Q: The target is a bacterial DUF3224 domain-containing protein, and its site is a stretch of beta strands with neighbouring loops. The binder is a helical minibinder of 68 residues.

Target: MKATGTFELTAFDPTDLQPQPPIATALPVGVTLMTKEYAGEITGRSATLFTAAFDIAGGAGTYIAMESFEGALHGKAGAFNFVHSATTAGTDRTDEFFHIVPASGTADLAGITGTGALSVDATGTHHIWFEYELP

Starting binder: SEEELRRLAEALVEAAEEGNVRVMFEIIEKNKETLRPPPDEEGRRIYRRLQPLVPYSGHGDYREALRR

This is the structural model for those sequences.
């Protein structure tokens, strides 16, 4: 099953978290708390732990995000976690992964498994889809 | 400088909260020298807090459109 949607970021809460002990590299590692609101075949919200090291001026770097989603896929209501990562050299997304965390589903989404992806289009709209299975 | 970085940080976060990808990209493009990783601890703390904005801003796709 493939659920497609868009999202908007609804909160940004930067933290002072960093790797401990502190190790000074060329790119500082940081952690930010984010929330998102979804529309389309995916409706609801998520909360994200976003970990990244990016060269802001050059637009290059890597992130890893762990998210908790609450809402509905194709009208099936529940919650689950998903994890994703990508590397960019400025205009691309490489070394991507995106997985629904097994055993994290609740309610009508209990037993959910699968993959997915994100993209950002030329207008800045964030697109997301889940390719998922239910027992 | 730290002060310049703080000013840009406030502008970038505000643009991100409004979903204003074009403004975020313009700020970054116009301020690349200030947005380099700083050598001082407080500057690096500010820099860490800004890094997550890049992948969610459409930064890569918008830059590609500008190159055309």
């Amino acid at each position: 099953m493939k659920a497609t949607g868009t999202f908007e970021l609804t909160a940004f809460d930067p933290t002072d978290l960093q790797p401990q002990p502190p190790i000074a590299t060329a790119l500082p590692v940081g952690v930010t708390l984010m929330t998102k609101e979804y529309a389309g075949e995916i409706t609801g919200r998520s909360a994200t732990l976003f970990t990244a090291a990016f060269d802001i001026a050059g637009g290059a770097g890597t992130y890893i995000a762990m998210e908790s989603f609450e809402g509905a896929l194709h009208g099936k209501a529940g919650a689950f976690n998903f994890v994703h990562s990508a590397t960019t050299a400025g205009t691309d997304r490489t070394d991507e992964f995106f997985h629904i965390v097994p055993a994290s589903g609740t309610a009508d989404l209990a037993g959910i498994t699968g993959t997915g992806a994100l993209s950002v289009d030329a207008t800045g709209t964030h697109h997301i889809w889940f390719e998922y299975e239910l027992p | 400088s730290e002060e310049e970085l703080r000013r840009l940080a406030e502008a970038l976060v505000e643009a991100a909260e409004e979903g204003n990808v074009r403004v975020m990209f313009e700020i970054i493009e116009k301020n690349k020298e200030t947005l380099r990783p700083p050598p001082d601890e407080e500057g690096r703390r500010i820099y860490r807090r800004l890094q997550p904005l890049v992948p969610y801003s459409g930064h890569g796709d918008y830059r590609e459109a500008l190159r055309r």

How are mutations judged?

A: Every structure and binding outcome here is computed, not measured. Each design is compared with the template, the best binder so far.

Q: Quick check on Lys32Leu: gain, loss or wash?

A: A predicted loss. Lys32, in helix 2, rests against target Ala57. The leucine design has no reliable pose, so contacts cannot explain the result.

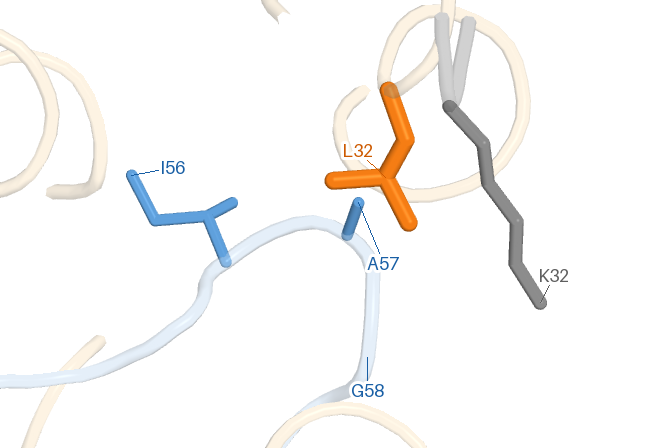
Lys32Leu is overlaid on the template's pose near target Ile56 and Ala57, with the old side chain gray, the new orange and the target's residues blue. Throughout, dashed lines are the polar contacts of just the one model drawn; a bond that most other predictions lack is treated as absent in the text.

Q: How does Val21Ile/Arg44Tyr compare with the template?

A: It is predicted to underperform. Val21 in helix 2 touches target Gly124, while Arg44 in helix 3 meets target Pro28 and hydrogen-bonds to the Thr25 backbone. The new pose is uncertain, and either mutation could be responsible.

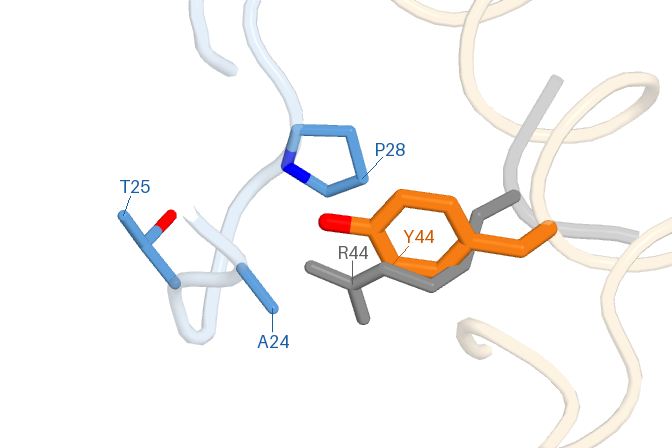
Arg44Tyr is shown with target Ala24, Thr25 and Pro28.

Q: Does Pro55Met leave the target bound more firmly?

A: Yes, more firmly in the prediction, and it becomes the template. Pro55, in helix 3, reaches only target Phe50. Methionine adds target Ala52, Phe54, Thr62 and Tyr63, although binder Ala16 loses target Phe12. The long, flexible side chain probably fills a hydrophobic patch that proline cannot.

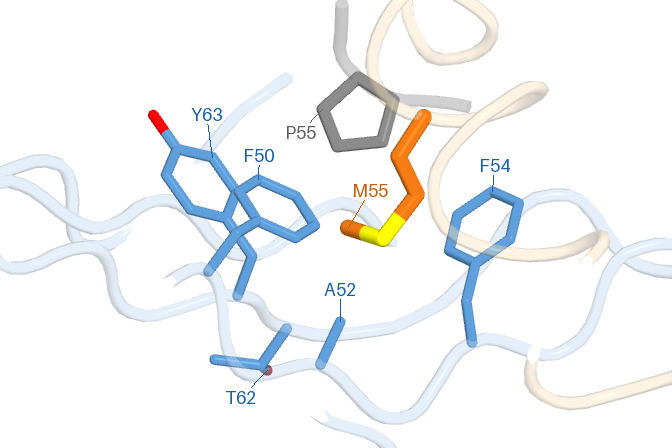
Pro55Met is shown with target Phe50, Phe54 and Tyr63.

Q: Rate Pro39Ala/His59Ile/Asp61Phe.

A: Highly beneficial, as modelled, and all three carry forward. In helix 4, Asp61 only grazes target Thr91, whereas Phe61 lies against target Asp121 and Ala122. Ile59 brushes target Phe54, where histidine has no lasting partner, and loop position 39 has none either way. Binder Met55 also gains target Gly61. Added nonpolar packing may help, but no single mutation can take the credit.

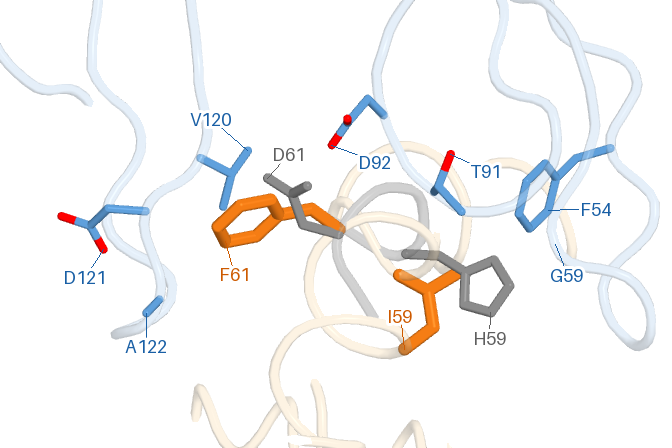
Asp61Phe and His59Ile appear with target Phe54, Asp121 and Ala122.

Q: Can Gln51Trp out-bind the template?

A: No, it is predicted to fall far short. Gln51, in helix 3, hydrogen-bonds to the backbone of target Ala52 and Phe54. Tryptophan reaches target Gly30 and Phe50 but makes neither bond, and binder Tyr47 loses its own bond to target Phe54. The bulky ring may disturb the fit along this strand.

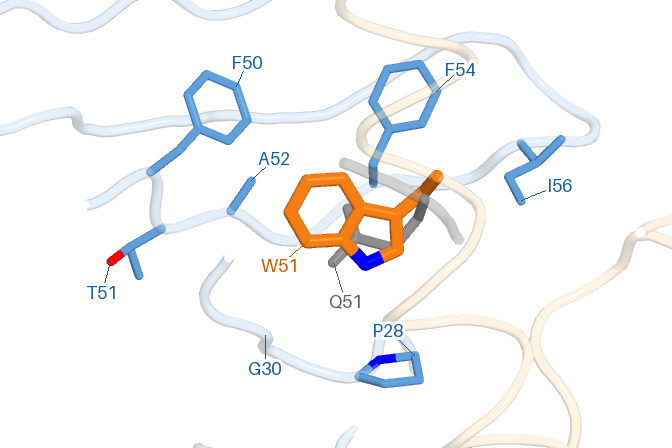
Gln51Trp is shown with target Phe50, Ala52 and Phe54.

Q: What would you expect from Ile28Phe?

A: Expect much weaker binding. Ile28, in helix 2, sits against target Ile56, and phenylalanine yields no dependable pose. The ring may be too large there, though that is only an inference.

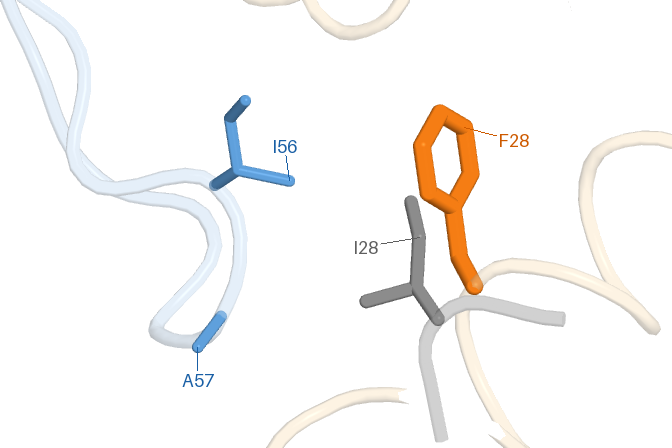
Ile28Phe appears with target Ile56 and Ala57.

Q: Is Arg48Leu a gain, a loss or a wash?

A: A large predicted loss. Arg48, in helix 3, lies along target Gln18, Pro28, Val29 and Gly30. Leucine keeps all but Gly30, a difference that hardly explains so large a drop.

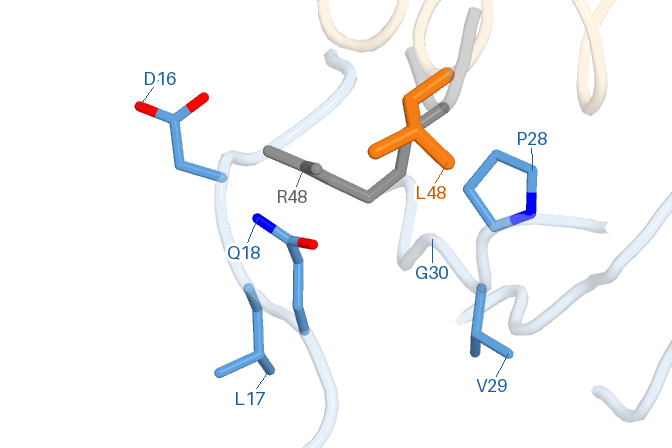
Arg48Leu is shown with target Gln18, Pro28 and Gly30.

Q: Evaluate Tyr62His against the template.

A: It is predicted to outperform the template and replaces it. Tyr62, in helix 4, touches target Val120 and Ala122. Histidine keeps both, adds target Asp121 and hydrogen-bonds to the Val120 backbone, perhaps because the smaller ring places a nitrogen at a suitable distance. Elsewhere, binder Val13 and Glu17 gain target Phe12, and binder Pro52 gains target Gly30.

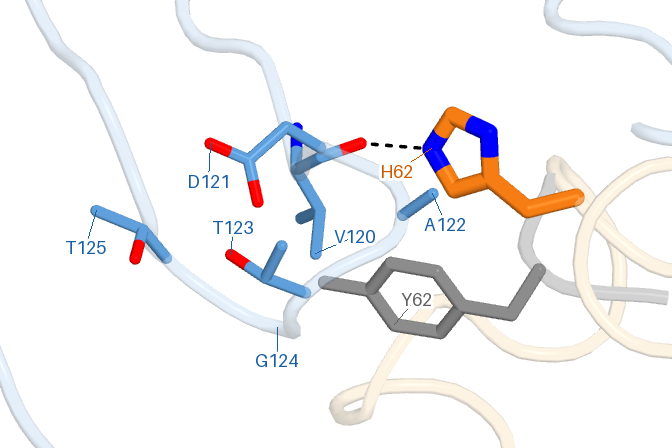
Tyr62His appears with target Val120, Asp121 and Ala122.

Q: Does Arg63Gln/Glu64Asp hold the target more firmly?

A: Yes, by prediction, and both helix 4 mutations join the template. Gln63 keeps arginine's hydrogen bond to the target Gly58 backbone and adds side-chain and backbone bonds to target Gly90. Asp64 settles against target Thr91, which glutamate only skims. Binder Gly60 also bonds to target Gly90, and binder Phe61 reaches target Ala86, though His62 packs less against target Val120. Together, the shorter side chains may let the helix approach this loop more closely.

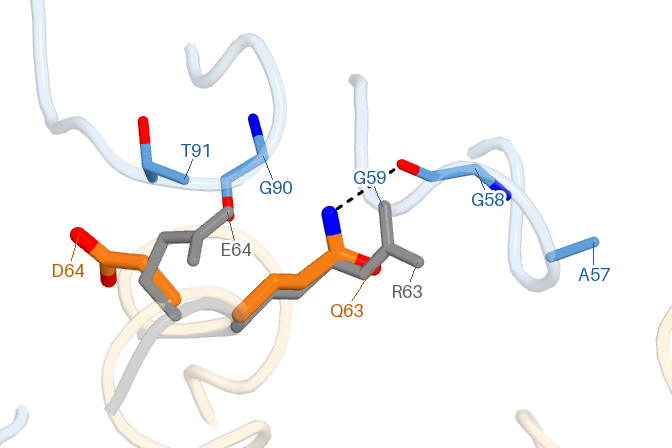
Arg63Gln/Glu64Asp is shown with target Gly58, Gly90 and Thr91.

Q: How would you rate Arg45Ala?

A: Neutral, as computed, so the template stays. Arg45, in helix 3, forms a salt bridge with target Asp16, while alanine makes no lasting contact. Binder Arg48 loses its bridge to the same aspartate, suggesting that neither is essential.

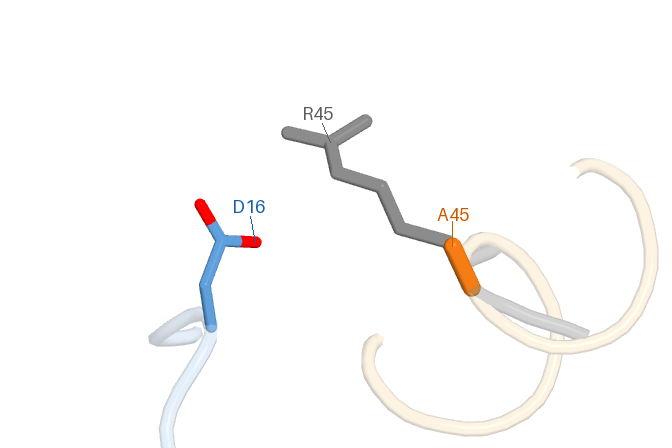
Arg45Ala appears with target Asp16.

Q: Can Gln51Glu/Gln63Arg/Ala65Met out-bind the template?

A: No, its predicted binding falls short. Glu51 keeps the bond to the target Phe54 backbone but loses those to Pro28 and Ala52, plausibly because a carboxylate cannot donate hydrogen bonds. Arg63 trades side-chain bonds to target Gly58 and Gly90 for one to Ala57. Position 65, in helix 4, only grazes target Ala122 either way. Their effects cannot be separated.

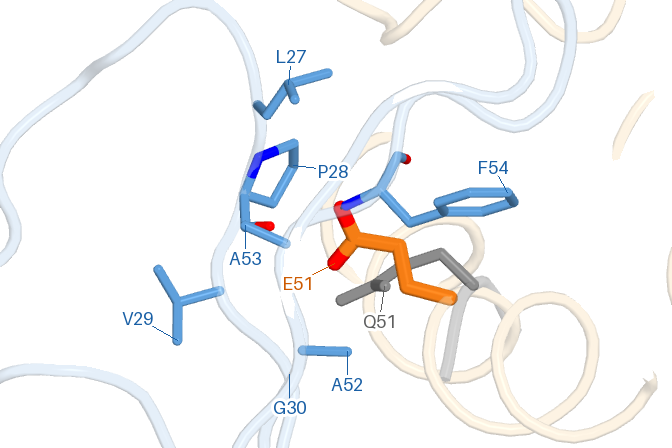
Gln51Glu is shown with target Pro28, Ala52 and Phe54.

Q: What should I expect from Gln63Phe?

A: Expect weaker binding. Phenylalanine lies against target Gly58 and Gly59 and keeps the backbone-to-backbone bond with Gly90. Its ring cannot replace glutamine's two side-chain hydrogen bonds, which probably accounts for the decline.

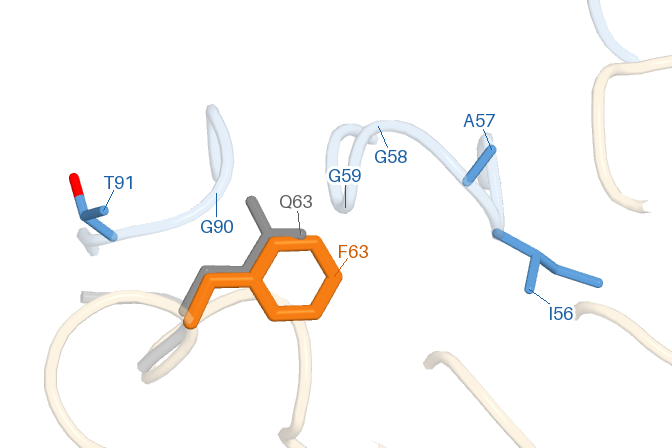
Gln63Phe appears with target Gly58, Gly59 and Gly90.

Q: Tyr47Lys/Arg48Ala/Arg49Trp: gain, loss or wash?

A: A large computed loss. In helix 3, Tyr47 packs against target Pro28 and Ile56 and bonds to the backbone of Phe54 and Ile56, whereas lysine merely brushes Pro28. Ala48 retains only target Pro28 and Trp49 only target Pro14, so both arginines' salt bridges to target Asp16 disappear. Losing tyrosine's combined packing and bonding may matter, but this design does not isolate it.

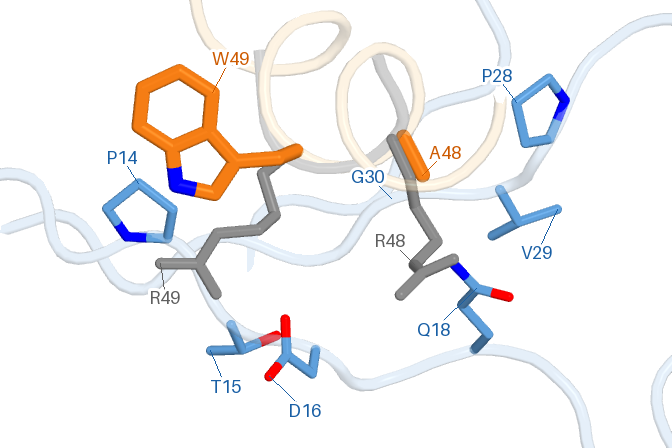
Arg48Ala and Arg49Trp appear with target Pro14, Asp16 and Pro28.

Q: How does Glu17Asp compare with the template?

A: It is predicted to match it and is not kept. Glu17, in helix 1, scarcely reaches target Phe12, and aspartate has no stable contact, so there seems little to lose.

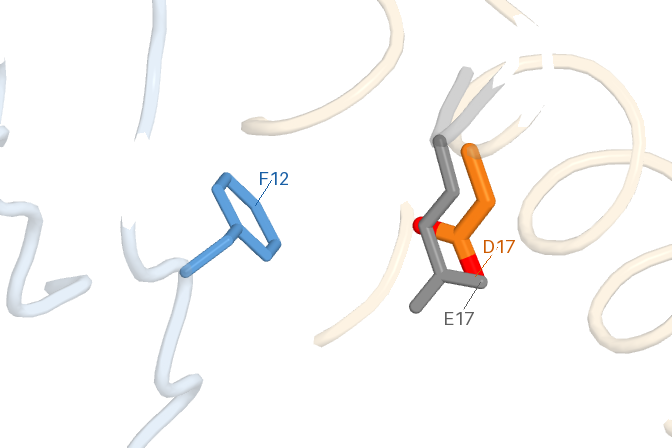
Glu17Asp is shown with target Phe12.

Q: Is the target bound more firmly with Gln51Ala?

A: No, about as firmly in the model, so the template stands. Alanine touches only target Ile56, giving up glutamine's bonds to target Pro28, Ala52 and Phe54. New packing may compensate: binder Pro37 meets target Leu27 and Asp55, and binder Pro52 meets target Ala52. This suggests that tryptophan's trouble here is bulk more than missing bonds.

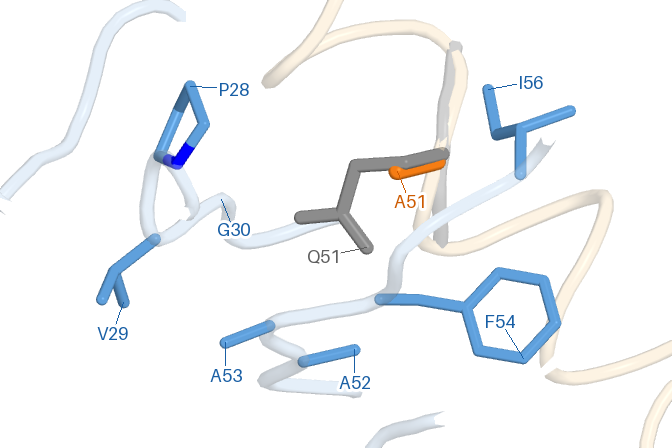
Gln51Ala appears with target Ala52, Phe54 and Ile56.

Q: Rate Met55Trp.

A: Very harmful, by prediction. Tryptophan keeps most of methionine's partners, exchanging target Ala52 for Thr88. Along the helix, binder Arg48 and Arg49 lose bonds to target Asp16 and Thr15 and find others. The rigid ring may shift the helix where methionine can adapt.

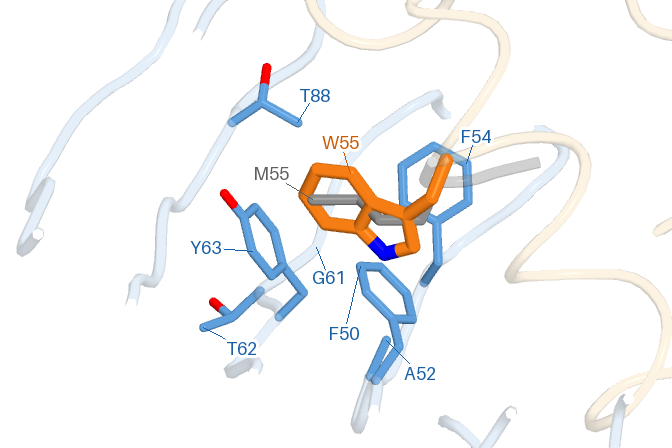
Met55Trp is shown with target Phe50, Ala52 and Thr88.

Q: Can Arg48Ser out-bind the template?

A: No, the prediction is a tie, and arginine stays. Serine gives up the salt bridge to target Asp16 and much of the packing, but still touches target Pro28 and hydrogen-bonds to Gln18. A small polar residue apparently suffices.

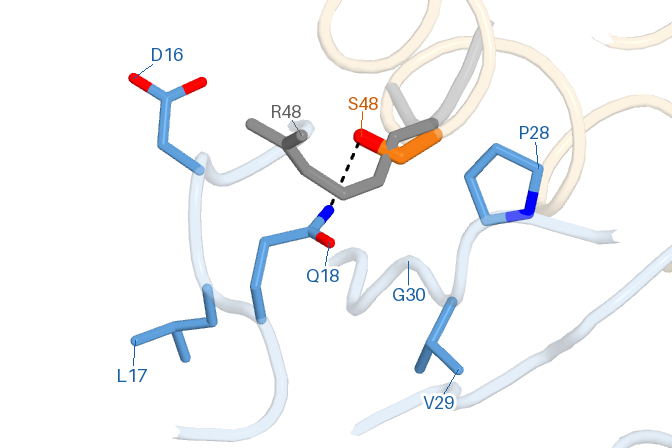
Arg48Ser appears with target Asp16, Gln18 and Pro28.

Q: What would you expect from Arg48Leu on the current template?

A: Expect much weaker binding again. Leucine touches target Gln18, Pro28 and Val29 but loses Gly30 and the Asp16 bridge. Binder Arg45 loses its bridge too, and binder Arg49 leaves target Thr15. Since serine is tolerated, the likely problem is a branched, nonpolar group among polar neighbours.

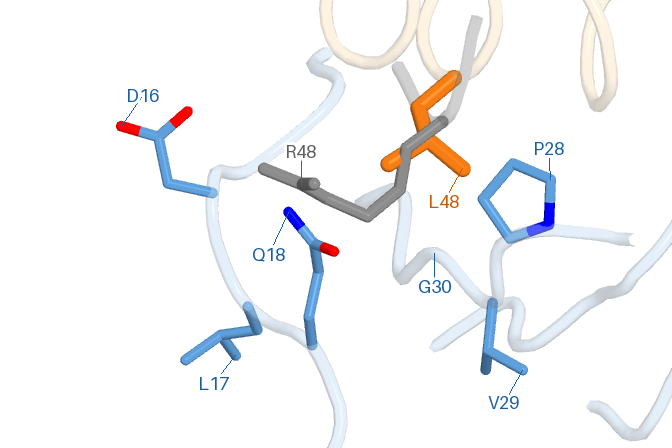
Arg48Leu is shown with target Asp16, Gln18 and Val29.

Q: Gain, loss or wash for Arg44Gln/Gln51Trp/Ser57Arg?

A: A large predicted loss. In the template's helix 3, Arg44 and Gln51 bond to the target backbone, and Ser57 skims target Val120 and Gly124. The design has no trustworthy pose to compare. Gln51Trp fares very poorly alone and could be enough, though the others may contribute.

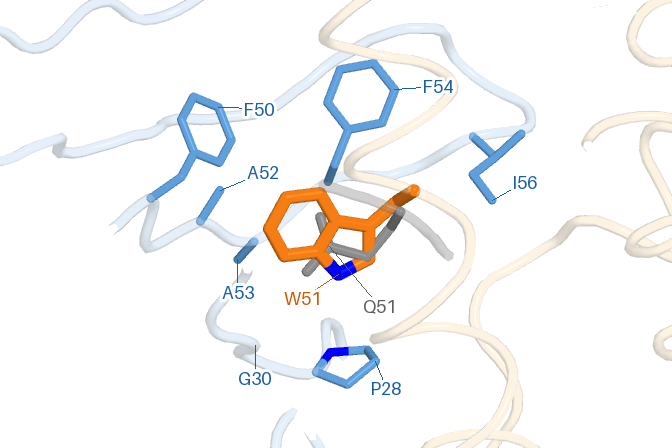
Gln51Trp appears with target Pro28, Ala52 and Phe54.

Q: Which design is best overall?

A: The one carrying Pro39Ala/Pro55Met/His59Ile/Asp61Phe/Tyr62His/Arg63Gln/Glu64Asp. It is predicted to bind far better than the starting binder, with a confidently modelled interface.

Its sequence: SEEELRRLAEALVEAAEEGNVRVMFEIIEKNKETLRPPADEEGRRIYRRLQPLVMYSGIGFHQDALRR

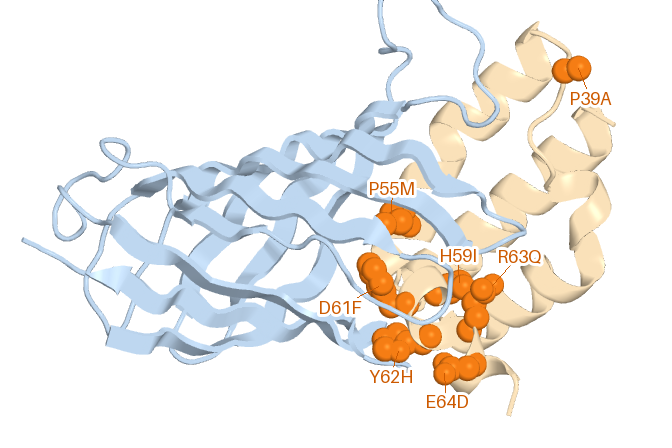
The whole complex shows the target in pale blue and the binder in pale orange, with mutated side chains as orange spheres.

Q: What does this target want from a binder?

A: The predictions favor an interface carried by helices 3 and 4. In helix 3, they favor flexible, hydrophobic methionine at 55, against target Phe50, Phe54 and Tyr63, and a polar residue, arginine or serine, at 48. Position 51 accepts glutamine or alanine. Binder Ile28, Lys32 and Tyr47 look worth keeping around target Ile56 and Ala57, although Tyr47 is never changed alone.

In helix 4, they favor histidine at 62 and glutamine at 63, both hydrogen-bonding to the target backbone. Ile59, Phe61 and Asp64 are supported only in combination with other mutations, with Phe61 ending up against target Ala86, Thr88 and Arg93. Binder positions 17 and 45 tolerate the changes tried.

The predictions disfavor tryptophan at 51 or 55, phenylalanine at 28 or 63, and leucine at 32 or 48. Extra hydrophobic bulk seems to help only where its shape suits the target.